Client: The target is a HEPN domain protein from unclassified Candidatus Bathyarchaeota.

Target sequence: MMREKAFLMLKRAKRWLSPAEVELKKGHFDNVIYLCQMCVETAAKAVFTALGIDYPKEHDVSMVFRQLSQRDDLPLWFRKNVFTISATIKSLAEIRGDAAYGYERGLSPVYFKGKALDSIKAVASILNDCEKLLREIFK

Starting minibinder: NDDDEEDEEEDREIMKFLNLFINVMKDEDGKLSEEAKKLIIKVAEIELKNNPELLEKFIKYVKSL

This is the structural model for those sequences.
């Protein structure tokens, strides 16, 4: 049940990455941010589900994710990555508000270009880390 | 006041997290590679975004290691 749900959530998270890459090529950098945020939030929640951790129904789950750095039952390679992953979760949740409502404040998609490029790379790496972790947990 | 106490408490938790990151990234000799320092500083820039004085002090500390 947890295994199936966690992998299903991770599969759904991965489905946002392809549209994000399409939006990047089209120069829709605000949409890239939005899709990357959805991707990383869902991947983080897949990890929580696999570990039986309750999480708030919020976009920014980074405070919960940080605690994984101190979990001795997790592989060291993953615990080392928790710091950068949690920072990415926090950063994207904060920027998502600007990306979703930026037109009301006059922010064009170009405003988000640098962050969008960085975010796709970060999220792709995080998805790989989360999948590797889930496969180790459920061996 | 209450807002100042909450900010100080949050900053203390962030600093514990960042110091844990430093310790995890140290090699067997207790040293940080330049790549590790860059990653730690990148994370600190995100986590301490709202406290630039503390961020600057932390960056100087990391660079001194």
């Amino acid at each position: 049940m947890m295994r199936e749900k966690a992998f299903l959530m991770l599969k759904r998270a991965k489905r946002w990455l392809s549209p994000a890459e399409v939006e990047l090529k089209k120069g829709h950098f605000d949409n890239v941010i939005y899709l990357c945020q959805m991707c990383v939030e869902t991947a983080a929640k897949a990890v929580f589900t696999a570990l039986g951790i309750d999480y708030p129904k919020e976009h920014d789950v980074s405070m919960v994710f940080r605690q994984l750095s101190q979990r001795d039952d997790l592989p060291l390679w993953f615990r080392k990555n928790v710091f950068t992953i949690s920072a990415t979760i926090k950063s994207l949740a904060e920027i998502r508000g600007d990306a979703a409502y930026g037109y009301e404040r006059g922010l064009s998609p170009v405003y988000f270009k640098g962050k969008a490029l960085d975010s796709i790379k970060a999220v792709a790496s995080i998805l790989n880390d989360c999948e590797k972790l889930l496969r180790e947990i459920f061996k | 006041n209450d807002d100042d106490e909450e900010d100080e408490e949050e900053d203390r938790e962030i600093m514990k997290f960042l110091n844990l990151f430093i310790n995890v990234m140290k090699d067997e000799d207790g040293k940080l590679s330049e790549e590790a320092k860059k990653l730690i500083i990148k994370v600190a820039e995100i986590e301490l975004k709202n406290n630039p004085e503390l961020l600057e002090k932390f960056i100087k500390y990391v660079k001194s290691l």

Consultant: All structures and binding outcomes here are computed predictions, not measurements.

Client: Binder F21, in helix 1, packs against target F83. How would you characterise the outcome of F21K?

Consultant: Predicted binding is impaired. No reliable bound arrangement emerges, probably because a charged, flexible lysine replaces a ring suited to that hydrophobic contact.

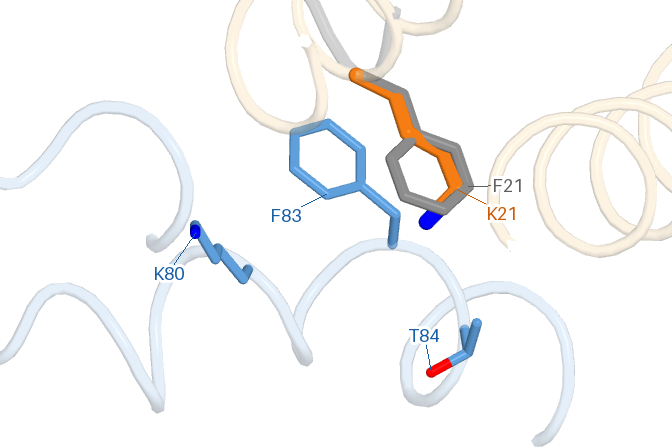
F21K overlaid on the earlier pose near target K80, F83 and T84, with the old side chain gray, the new orange and target residues blue. Throughout, dashed lines are the polar contacts of just the one model drawn; some don't hold up in repeat predictions, and the text doesn't count them.

Client: The binder's loop residue K49 forms a salt bridge with target E94. With K49Y, is binding up, down or flat?

Consultant: Flat, by prediction. Tyrosine only grazes E94, while binder L39 picks up target T84. The salt bridge seems dispensable, or its loss is offset. The starting sequence remains the working design.

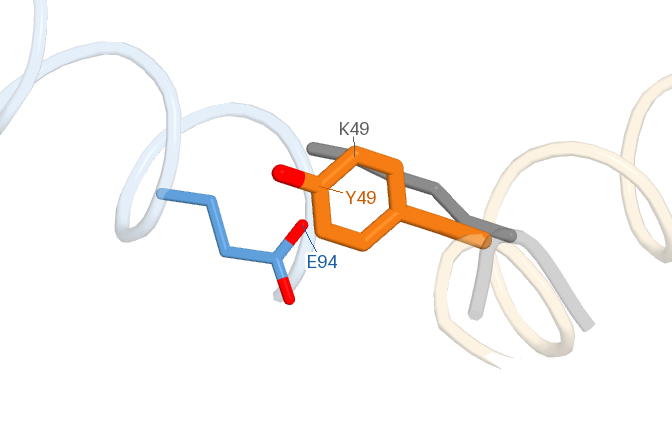
K49Y beside target E94.

Client: In binder helix 2, E47 pairs with target R66 and K90. Does E47D make a better binder?

Consultant: No, they are predicted to be on par. The shorter aspartate keeps both salt bridges, so either acid apparently reaches. The working design keeps E47.

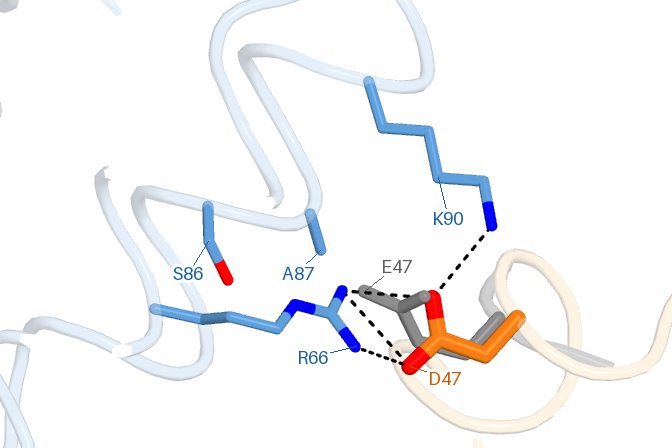
E47D with target R66, S86, A87 and K90.

Client: Binder F21 rests on target F83, and V43, in helix 2, on target T84 and A87. Does F21Y+V43Q reduce affinity?

Consultant: Yes, it lowers the expected affinity and leaves the binding position uncertain. Both changes add polar groups to packing contacts, but this mutant cannot separate their effects.

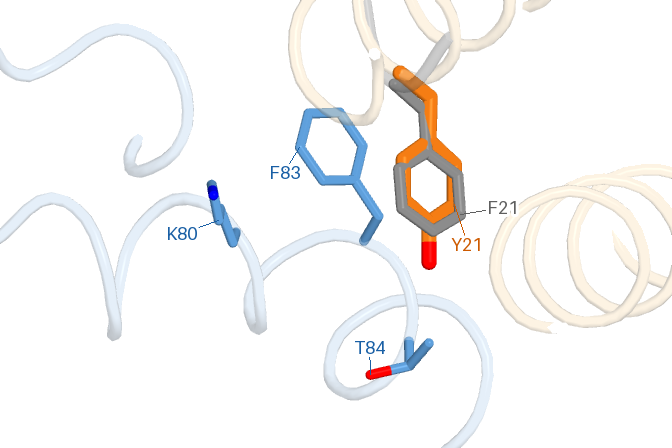
F21Y overlaid on the earlier pose near target K80, F83 and T84.

Client: What about V43A+E47R, replacing the valine against target T84 and A87 and the acid bridging target R66 and K90?

Consultant: Modelled binding is impaired, with no dependable docking. Alanine would fill less space, and arginine would face two positive residues. Either could be responsible.

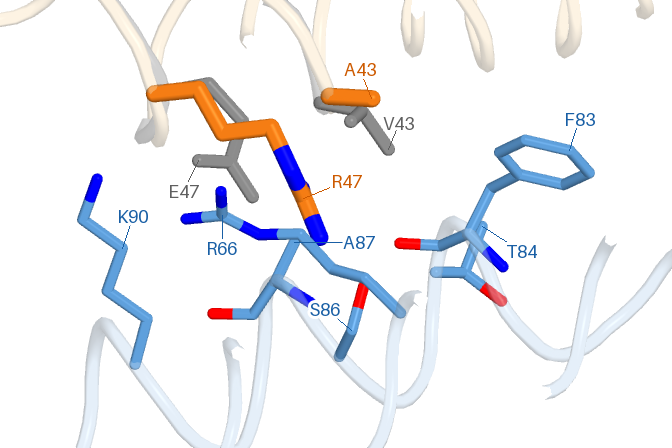
V43A+E47R overlaid on the earlier pose near target R66, F83, T84, S86, A87 and K90.

Client: Binder L20, in helix 1, touches target Q70 and F83. Which way does L20E move binding?

Consultant: Up, in the prediction. Glutamate hydrogen-bonds to target S69 and Q70 while still packing on F83, and binder L39 gains contact with target T84. The site likely suits a carbon stem with a polar tip. This becomes the working design.

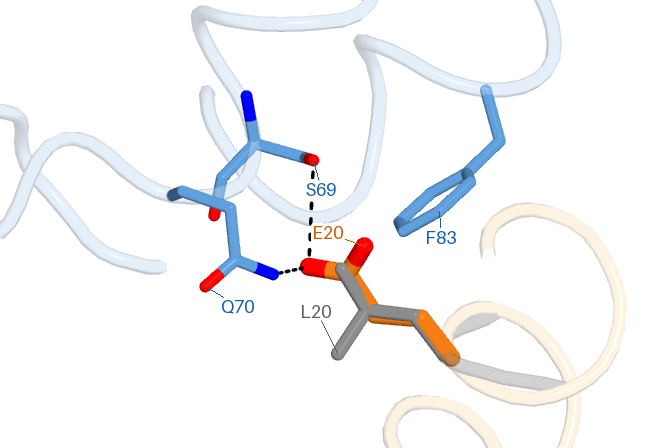
L20E with target S69, Q70 and F83.

Client: Binder F17, also in helix 1, lies against target R66 and F83. Is the F17L mutant a better binder?

Consultant: No, it is predicted to be far poorer, and no convincing complex forms. Leucine is hydrophobic too, but presumably lacks the broad, flat face needed against the arginine and the neighbouring ring.

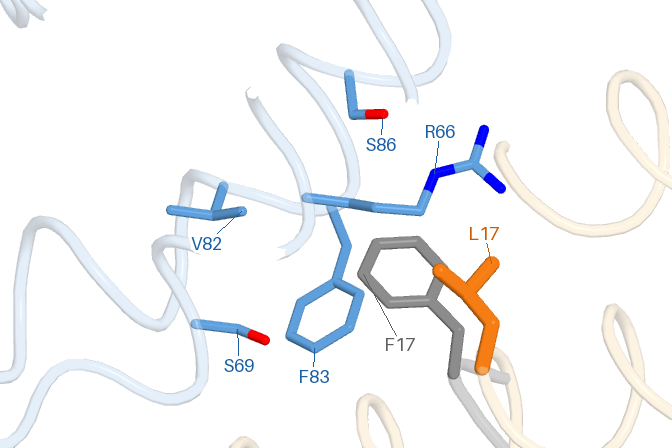
F17L with target R66, S69, V82, F83 and S86.

Client: Binder K16, in helix 1, has no lasting target contact, while E20 bonds to target S69 and Q70 and touches F83. Does K16E+E20L reduce affinity?

Consultant: Yes, computed affinity falls. E16 makes no lasting contact either. Leucine packs on Q70 and F83 without the hydrogen bonds, and binder L39 leaves target T84. Undoing L20E plausibly explains the drop, though K16E may contribute. E20 stays.

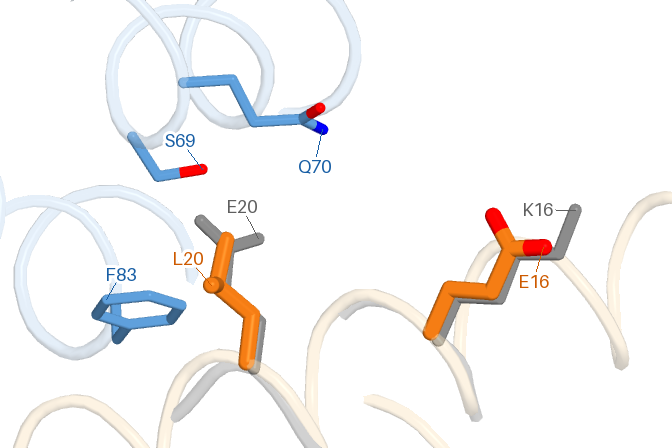
K16E+E20L, with target S69, Q70 and F83 drawn.

Client: Binder E10, early in helix 1, has no consistent partner on the target. What is the outcome of E10Y?

Consultant: Improved binding is predicted. Tyrosine hydrogen-bonds to target K90, and binder I14 now packs on target R66. The larger side chain seems to extend the interface along helix 1. The working design now carries E10Y+L20E.

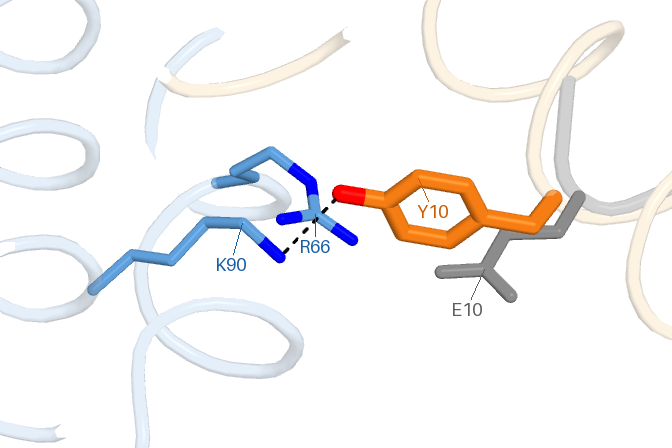
E10Y with target R66 and K90.

Client: Binder F21 still packs on target F83. Is F21A up, down or flat?

Consultant: Sharply down in the prediction, without a trustworthy pose. A methyl group probably leaves most of the ring's space empty.

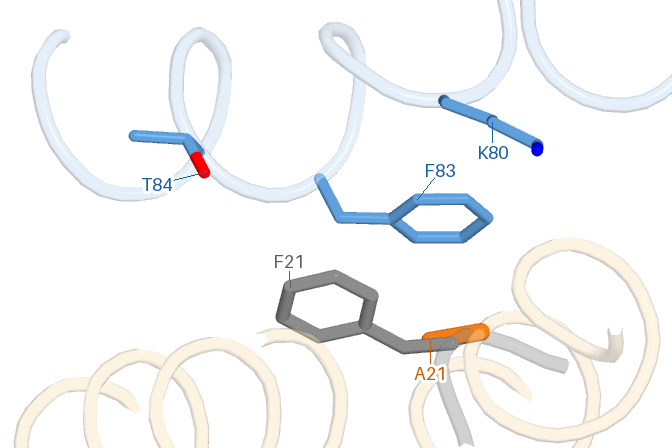
F21A with target K80, F83 and T84.

Client: Does F21H, putting a different ring against target F83, give a better binder?

Consultant: No, a poorer one is expected. Histidine keeps the contact and binder V43 also reaches F83, but binder L39 loses target T84 and binder I46 loses target K90. The smaller, more polar ring may preserve the docking while fitting less well.

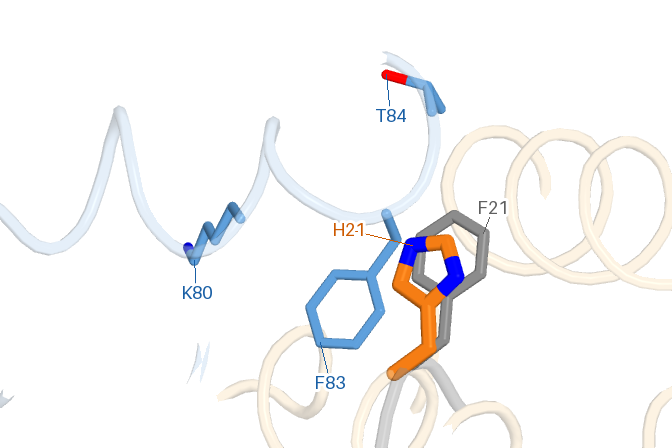
F21H with target K80, F83 and T84.

Client: Binder K49 is paired with target E94. Does K49E reduce affinity?

Consultant: Yes, predicted affinity drops steeply. Glutamate finds a salt bridge with target K90 but sits close to the equally negative E94. Since tyrosine is tolerated here, repulsion is a likelier cause than simply losing the original pairing.

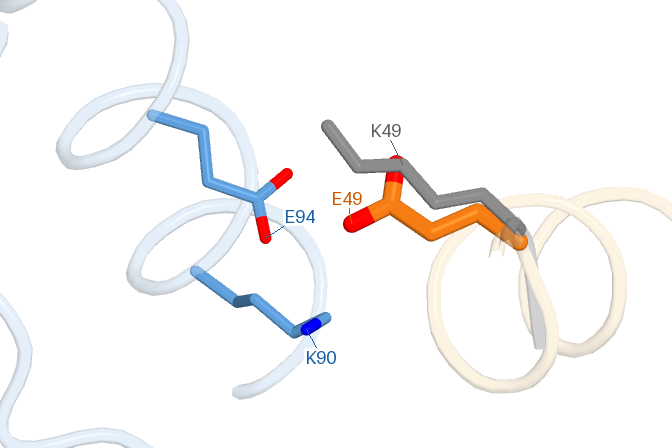
K49E with target K90 and E94.

Client: Binder I14 packs on target R66, and binder E47 now salt-bridges only that arginine. How would you characterise I14T+E47N?

Consultant: Modelled binding improves. T14 hydrogen-bonds to R66, as does the backbone of binder E13, while N47 just brushes target R66, A87 and K90. Binder Y10 trades its K90 bond for packing on target M63. Helix 1 may now satisfy R66 well enough to replace the salt bridge, though neither change can take sole credit. Both enter the working design.

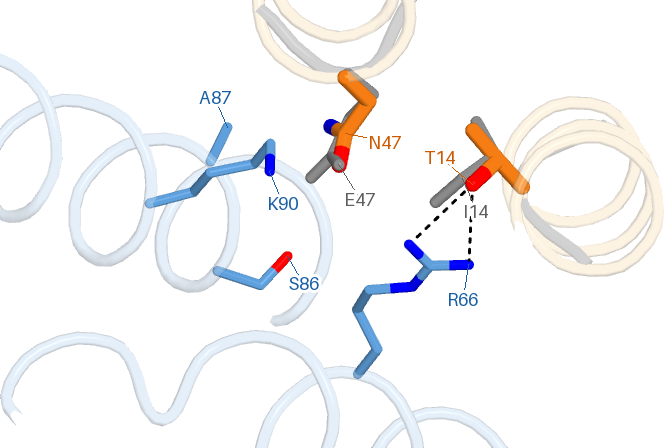
I14T+E47N with target R66, S86, A87 and K90.

Client: Binder F17 now contacts target R66, V82 and F83. Where does F17M take binding?

Consultant: Far down, by prediction, with no well-defined docking. Together with leucine, this suggests that the site needs the ring's shape as well as its hydrophobicity.

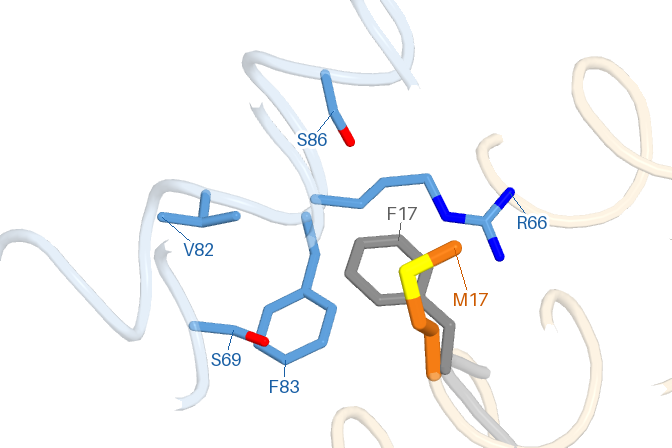
F17M overlaid on the earlier pose near target R66, S69, V82, F83 and S86.

Client: Binder F21 now rests on target F83 and T84. Is F21Y alone better than the working design?

Consultant: No, it is predicted to bind much more poorly, and its placement is unreliable. Tyrosine adds only a hydroxyl, so the site may lack room or a partner for that group.

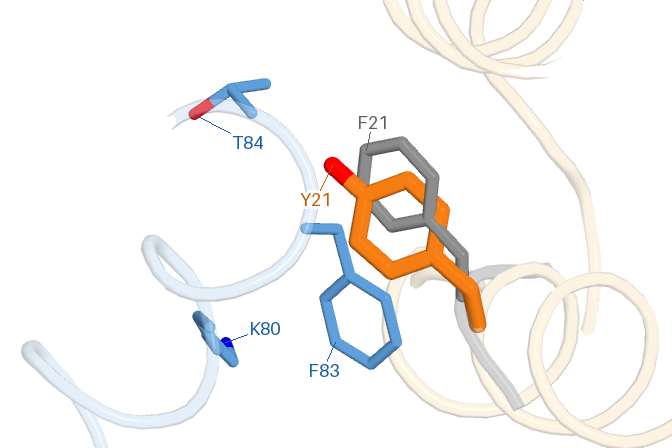
F21Y overlaid on the earlier pose near target K80, F83 and T84.

Client: Does F21D, at that same contact with target F83 and T84, reduce affinity?

Consultant: Yes, expected affinity falls greatly, and no credible complex appears. Aspartate is short and charged, so it probably both loses the packing and resists burial.

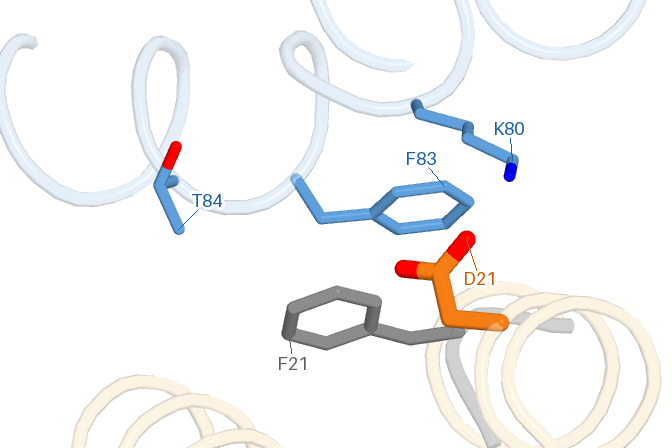
F21D overlaid on the earlier pose near target K80, F83 and T84.

Client: Which design comes out best overall?

Consultant: The one carrying E10Y+I14T+L20E+E47N. It is predicted to bind far better than the start, with a confidently modelled interface.

Final sequence: NDDDEEDEEYDRETMKFLNEFINVMKDEDGKLSEEAKKLIIKVAEINLKNNPELLEKFIKYVKSL

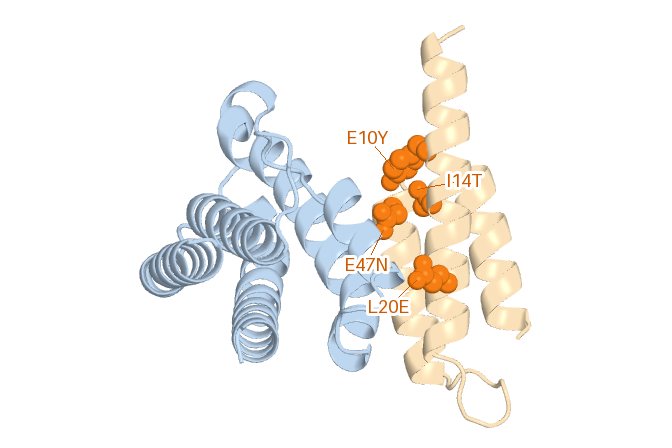
The whole final complex, with the target pale blue, the binder pale orange and side chains that differ from the start as orange spheres.

Client: What does this target want from a binder?

Consultant: The predictions favor a hydrophobic core around target F83, with phenylalanine at binder positions 17 and 21. Every replacement tried at either does worse, even other hydrophobic or aromatic residues. Further packing comes from binder V24 on target K80 and F83, L39 on T84, V43 on T84 and A87, and I46 on A87, K90 and S91, though none of these is changed on its own.

Around that core, they favor side chains that can both pack and hydrogen-bond: glutamate at binder position 20, by target S69 and F83, and tyrosine at 10, which ends up against target M63. Threonine at 14, bonding to target R66, is favored together with asparagine at 47, so an acid at 47 appears optional in that setting. Position 49 takes lysine or tyrosine.

They argue against shrinking either phenylalanine, adding polarity at 21, or placing an acid at 49 beside target E94. Arginine at 47 and alanine or glutamine at 43 are suspect too, but appear only alongside other changes.